# Varying a minibinder against acylphosphatase

The target is an acylphosphatase from Pseudomonadota.

Target sequence: MIARRYRVSGRVQGVSFRAWLQDEARHAGLAGWCRNRLDGSVETVLCGGEGDVAAMAARLQQGPSHAKVEQVEDLGETDLVDGDFEIRPTG

Starting minibinder: QRTYSKEEVDDLGDYAYGLYKKALDNGASEEAKEFYELVIGVYIKSPDEDPSVIYNAIREIIERFLQ

Predicted complex (target, then binder):
Amino acid sequence: MIARRYRVSGRVQGVSFRAWLQDEARHAGLAGWCRNRLDGSVETVLCGGEGDVAAMAARLQQGPSHAKVEQVEDLGETDLVDGDFEIRPTG
Amino acid sequence: QRTYSKEEVDDLGDYAYGLYKKALDNGASEEAKEFYELVIGVYIKSPDEDPSVIYNAIREIIERFLQ
């Protein structure tokens, strides 16, 4: 079990990135969360098996079909997260 | 007349995505794709538009889809 934090930049708000990510993460059995940031990016924590986290992080490069992801920054390991994958308030 | 924030528009978009995915999973893929293209079209073609105008447009699309 690991948890890693990412910042996703580009045209990633207003294209249902958060809902897409929640759906994908839940289907992959990952815990964590995502939220829109005031700077226009999406922040996420992916928590689960190391391989599952890595696979989901790679999918962030694509996003949903109408997103244009320009950068995925790996912000490093963070505290483990219990429960289902949730969308958090913008901050 | 109520006004809506950018965050409320984005949340409504997330709700619409859920409706789209549920319709896809239920086999209504042509209808789901048409619905979601209309929703995304509002977002993409009007990036500087008043959030309240965007919200109301998306809500109308959702209401029509749920009829």
């Amino acid at each position: 079990m690991i948890a890693r934090r990412y910042r996703v930049s580009g045209r990633v708000q207003g294209v249902s990135f958060r809902a897409w990510l929640q759906d994908e993460a839940r289907h992959a059995g990952l815990a964590g969360w995502c939220r829109n940031r005031l700077d226009g990016s999406v922040e996420t924590v992916l928590c689960g098996g190391e391989g599952d986290v890595a696979a989901m992080a790679a999918r962030l490069q694509q996003g949903p079909s109408h997103a244009k992801v320009e950068q995925v920054e790996d912000l490093g390991e963070t505290d483990l997260v219990d429960g289902d994958f949730e969308i958090r308030p913008t901050g | 007349q109520r006004t809506y924030s950018k965050e409320e528009v984005d949340d409504l978009g997330d709700y619409a995505y859920g409706l789209y995915k549920k319709a896809l999973d239920n086999g209504a893929s042509e209808e789901a794709k048409e619905f979601y293209e209309l929703v995304i079209g509002v977002y993409i073609k009007s990036p500087d538009e008043d959030p309240s105008v965007i919200y109301n447009a998306i809500r109308e699309i959702i209401e029509r889809f749920l009829q």

All structures and binding effects described here are computed predictions, and none has been measured.

## 1. E37->D + Y43->S + E60->A

Binder residues E37 and Y43 lie in helix 2, and E60 in helix 3. Their contacts are unknown, since the starting design cannot be placed reliably on the target.

The variant is predicted to improve binding greatly and becomes the reference. It now docks, with D37 grazing the target's H66, S43 grazing its G14, and A60 making no lasting contact. Smaller side chains may let helix 2 approach these target loops, but no substitution can be credited individually.

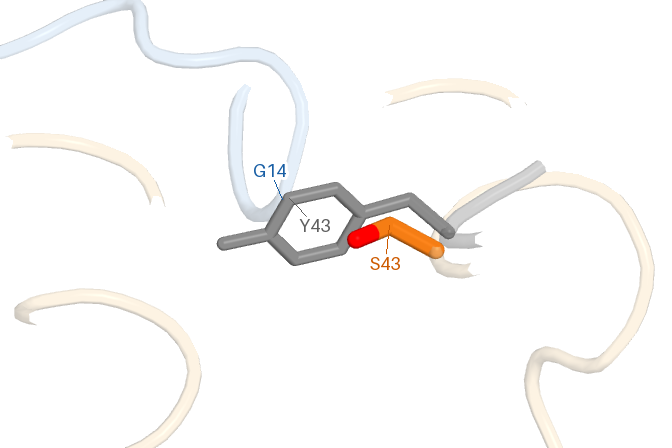
Y43->S beside target G14, with the old side chain gray, the new one orange and target residues blue. Here and below, any dashes link polar atoms that lie close in one sampled model; the text goes by what most predictions agree on, which may be fewer bonds.

## 2. K6->D

K6, in binder helix 1, hydrogen-bonds to the target's Q13. With aspartate there, the design comes out far behind in the prediction. D6 holds no steady contact, probably because it lacks the reach and the donor group of lysine.

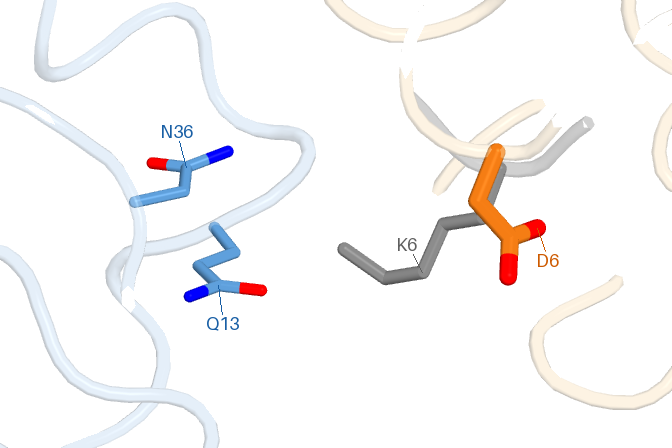
K6->D with target Q13 and N36.

## 3. I44->V

I44, in binder helix 2, packs against R11 on a target strand. Valine is predicted to impair binding. It still rests on R11, so the contacts offer no clear explanation, though one carbon fewer may mean poorer cover for the arginine's aliphatic stem.

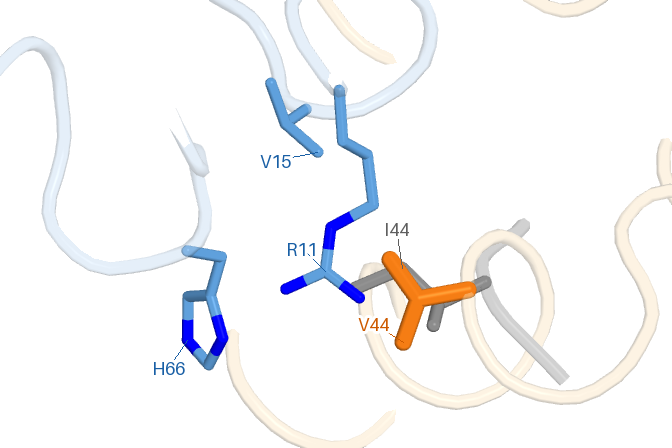
I44->V with target R11, V15 and H66.

## 4. D10->S

D10, in binder helix 1, hydrogen-bonds to the target's N36 and, through its own backbone, to target R18. The substitution is predicted to be very damaging, and the binder loses its defined placement. This reference seems to depend on the carboxylate, whose charge would suit the nearby arginine.

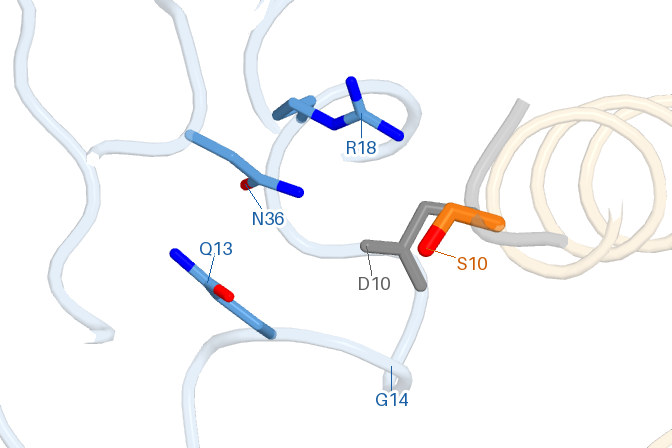
D10->S with target Q13, G14, R18 and N36.

## 5. K6->E + D10->S + I44->V

In the reference, binder K6 bonds to target Q13, D10 bonds to target R18 and N36, and I44 leans on target R11. This combination ranks far lower, and no reliable complex emerges. Both D10->S and I44->V were unfavorable alone, so the charge reversal at position 6 cannot be judged separately.

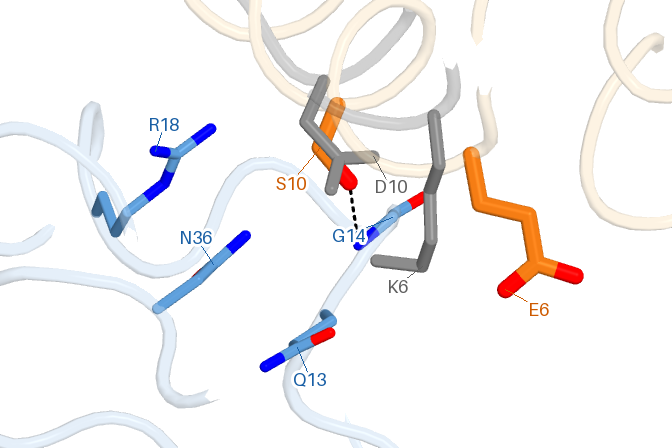
D10->S and K6->E with target Q13, G14, R18 and N36.

## 6. D10->R + D14->W + D37->V

Binder D10 bonds to target R18 and N36, while D37 brushes target H66. D14, a helical turn beyond D10, packs against the target's R18 and A19 and forms a salt bridge with R18.

The variant is predicted to bind much more weakly, and its docking is uncertain. Placing a positive charge and a bulky ring near R18, where acids had been, is a plausible cause, though the individual effects are unresolved.

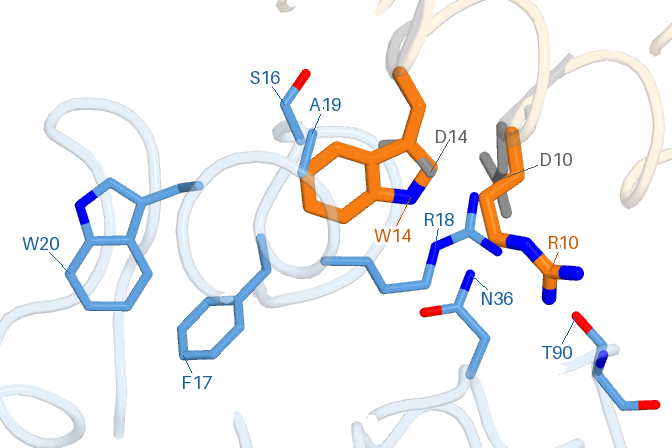
D14->W and D10->R, laid onto the reference pose, with target residues including R18, A19 and N36.

## 7. K6->L + E7->R + D11->N

These positions all lie in binder helix 1. K6 bonds to target Q13, E7 packs on target T90 and hydrogen-bonds to its backbone, and D11 forms a salt bridge with target R18.

The prediction puts this variant far behind, with no dependable binding position. Leucine cannot hydrogen-bond through its side chain, arginine reverses a charge, and asparagine cannot form a salt bridge. Any of these could contribute.

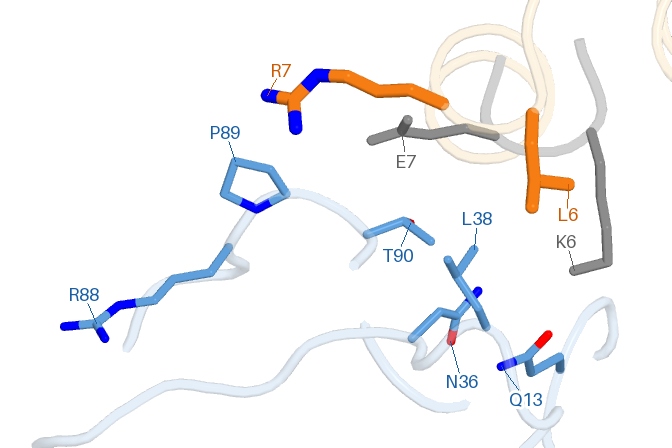
E7->R and K6->L with target residues including Q13, N36 and T90.

## 8. K6->P

The hydrogen bond from binder K6 to target Q13 is again the contact in question. Proline is predicted to impair binding severely and makes no persistent contact. Proline often fits at the start of a helix, so the likelier problem is one it shares with aspartate: it has no long donor side chain to offer Q13.

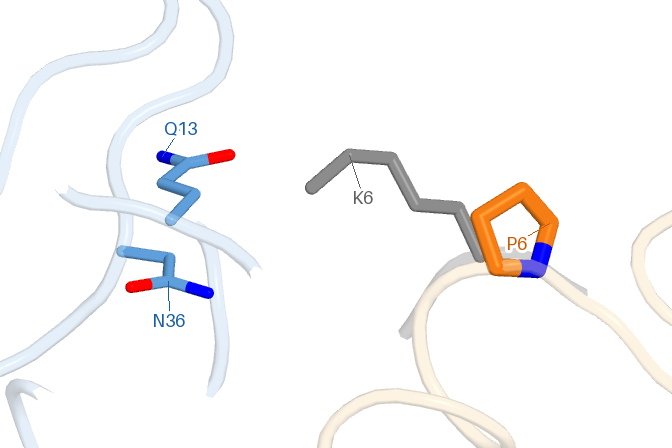
K6->P with target Q13 and N36.

## 9. Y17->L

Y17, in binder helix 1, lies against the target's S16, A19 and W20, where a loop runs into a helix. The leucine variant ranks much lower and has no well-defined pose. Leucine keeps the hydrophobicity, but probably cannot cover this patch as a broad aromatic ring does.

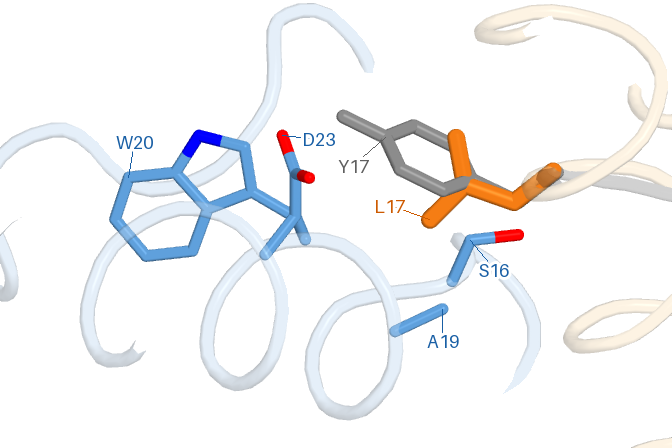
Y17->L, laid onto the reference pose, with target S16, A19, W20 and D23.

## 10. I44->E

Binder I44 offers a purely nonpolar surface to target R11. Replacing it with glutamate is predicted to be strongly damaging. E44 still packs on R11 and adds a salt bridge to it, while binder E7 loses its bond to the target's T90 backbone. An exposed ion pair may be worth less here than close nonpolar packing, which would also fit the valine result.

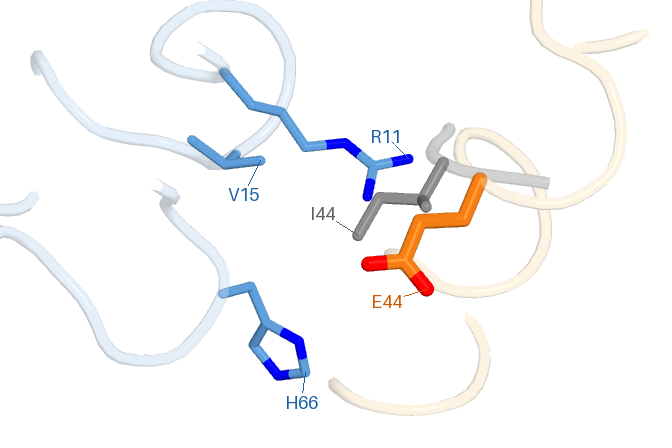
I44->E with target R11, V15 and H66.

## 11. K6->E + D10->S + Y17->I

Along binder helix 1, K6 meets target Q13, D10 meets target R18 and N36, and Y17 covers target S16, A19 and W20. Much weaker binding is predicted, and the binder finds no convincing position. Isoleucine, like leucine, lacks the ring, but D10->S alone was enough to unsettle this reference.

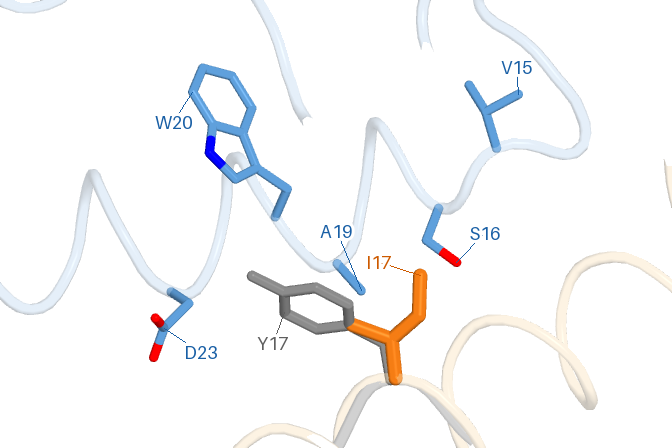
Y17->I, laid onto the reference pose, with target V15, S16, A19, W20 and D23.

## 12. E7->G

Binder E7 rests against the target's terminal T90 and hydrogen-bonds to its backbone. Glycine comes out far behind in the prediction. Position 7 loses its hold on the target, although binder S43 now packs on target G14. Besides removing the side chain, glycine may loosen the start of helix 1.

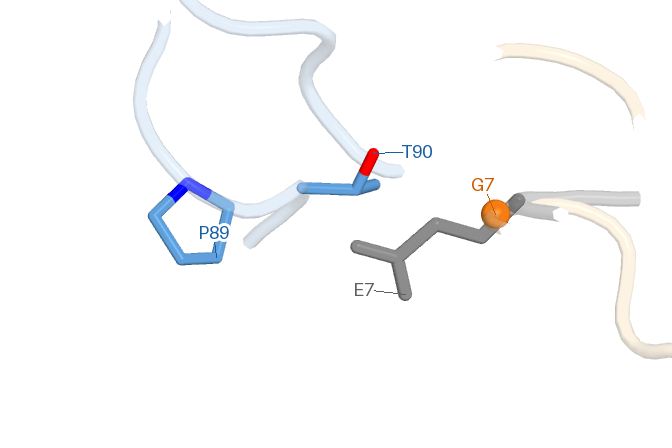
E7->G with target P89 and T90.

## 13. G13->A

G13, in the middle of binder helix 1, makes a backbone hydrogen bond to target S16. Alanine is predicted to be advantageous, and this variant becomes the reference.

The S16 bond persists. Binder D10 and S43 gain hydrogen bonds to the target's G14 backbone, and binder D14 gains one to the A19 backbone. Binder E7 loses its bond to target T90, so that bond is apparently dispensable. Alanine favors helix more than glycine does and may seat helix 1 more firmly against the loop.

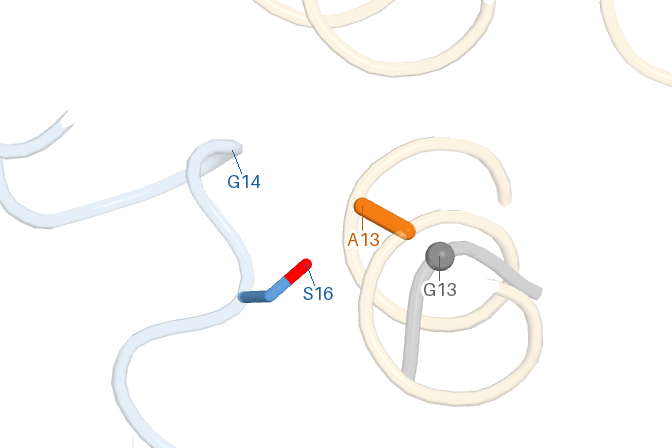
G13->A with target G14 and S16.

## 14. I40->P

I40, in binder helix 2, packs against the target's V15 and H66. With proline, the design is predicted to bind far more weakly. P40 keeps the H66 contact but loses V15. Proline also lacks a backbone NH, so distortion of the helix probably compounds the lost packing.

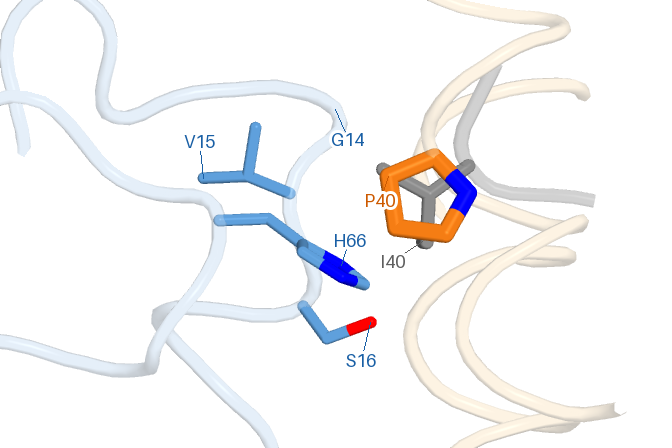
I40->P with target G14, V15, S16 and H66.

## 15. D14->Q

Binder D14 packs on target R18 and A19, pairs with the R18 charge and hydrogen-bonds to the A19 backbone. Glutamine ranks far lower, leaving the docking unresolved. A short carboxylate suits the exposed NH groups and partial positive charge at the start of the target helix. A longer, neutral amide presumably fits less well, and it cannot keep the salt bridge.

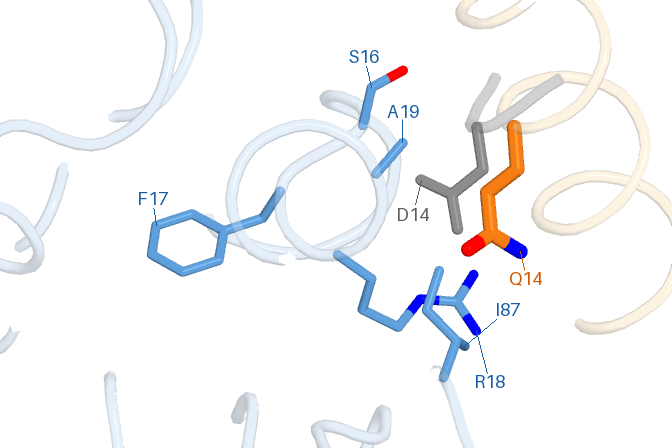
D14->Q with target S16, F17, R18, A19 and I87.

## 16. I58->M

I58, in binder helix 3, has no sustained contact with the target. Methionine is predicted to improve binding greatly, and the variant becomes the reference.

M58 also stays clear of the target. Elsewhere, binder Y17 gains packing on target D23 and binder Y36 on target H66, while A13 loses its backbone bond to target S16. The effect seems indirect, perhaps arising from repacking within the binder that adjusts helices 1 and 2.

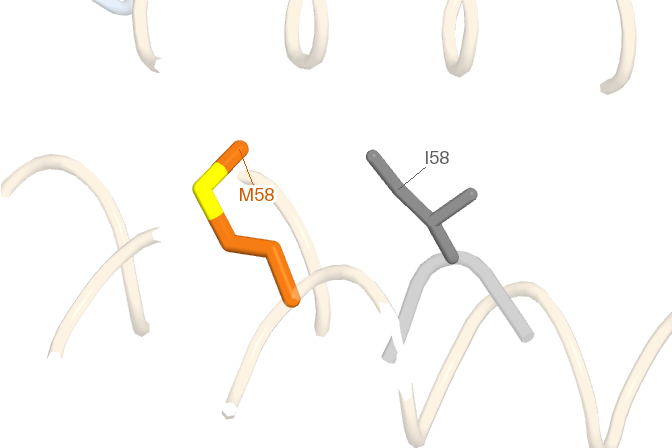
I58->M, with the old binder laid onto the new pose and no target residue close enough to draw.

## 17. D10->S + L19->I + I44->V

Binder D10 now bonds to target R18, N36 and the G14 backbone. L19, in binder helix 1, has no steady target contact, and I44 packs on target R11.

The combination is predicted to be tolerated, ranking about level with the reference, which is retained. S10 preserves the aspartate's hydrogen bonds and adds one to R18. V44 stays on R11, I19 remains off the interface, and binder K6 loses its bond to target Q13. D10->S and I44->V were each damaging earlier, so A13 and M58 may have made the interface more forgiving, although compensation by L19->I cannot be excluded.

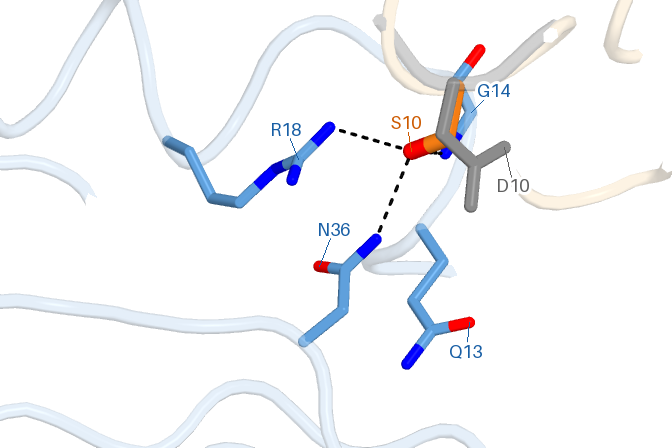
D10->S with target Q13, G14, R18 and N36.

## What the predictions favor for this target

The best design is variant 16, carrying G13->A + E37->D + Y43->S + I58->M + E60->A. It ranks far above the start and has a confidently modelled interface.

Final sequence: QRTYSKEEVDDLADYAYGLYKKALDNGASEEAKEFYDLVIGVSIKSPDEDPSVIYNAMRAIIERFLQ

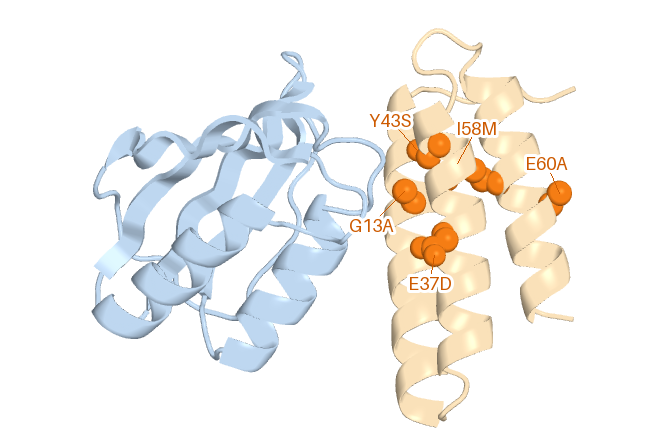
The final complex, with the target pale blue, the binder pale orange and side chains that differ from the start as orange spheres.

On binder helix 1, the predictions favor acids around target R18. D14 has the clearest support, and D11 also forms a salt bridge. Position 10 needs a hydrogen-bonding group for target G14 and N36, with aspartate safer than serine. Alanine at 13 fits against target G14 and S16, and aromatic Y17 covers target S16, A19, W20 and D23. At the edges, long polar K6 reaches target Q13, E7 is preferred to glycine, and K21 pairs with target D23, though K21 was never varied.

On binder helix 2, nonpolar I40 packs on target V15 and H66, and I44 on target R11. Y36 bonds to target S16 and packs on H66, while the short polar D37 and S43 bond to target H66 and the G14 backbone respectively. Behind the interface, methionine is favored at binder position 58.

The predictions argue against neutralizing binder D14, trading the Y17 ring for an aliphatic side chain, putting aspartate or proline at 6, placing glycine at 7 or 13 or proline at 40, and exchanging nonpolar packing at 44 for a salt bridge.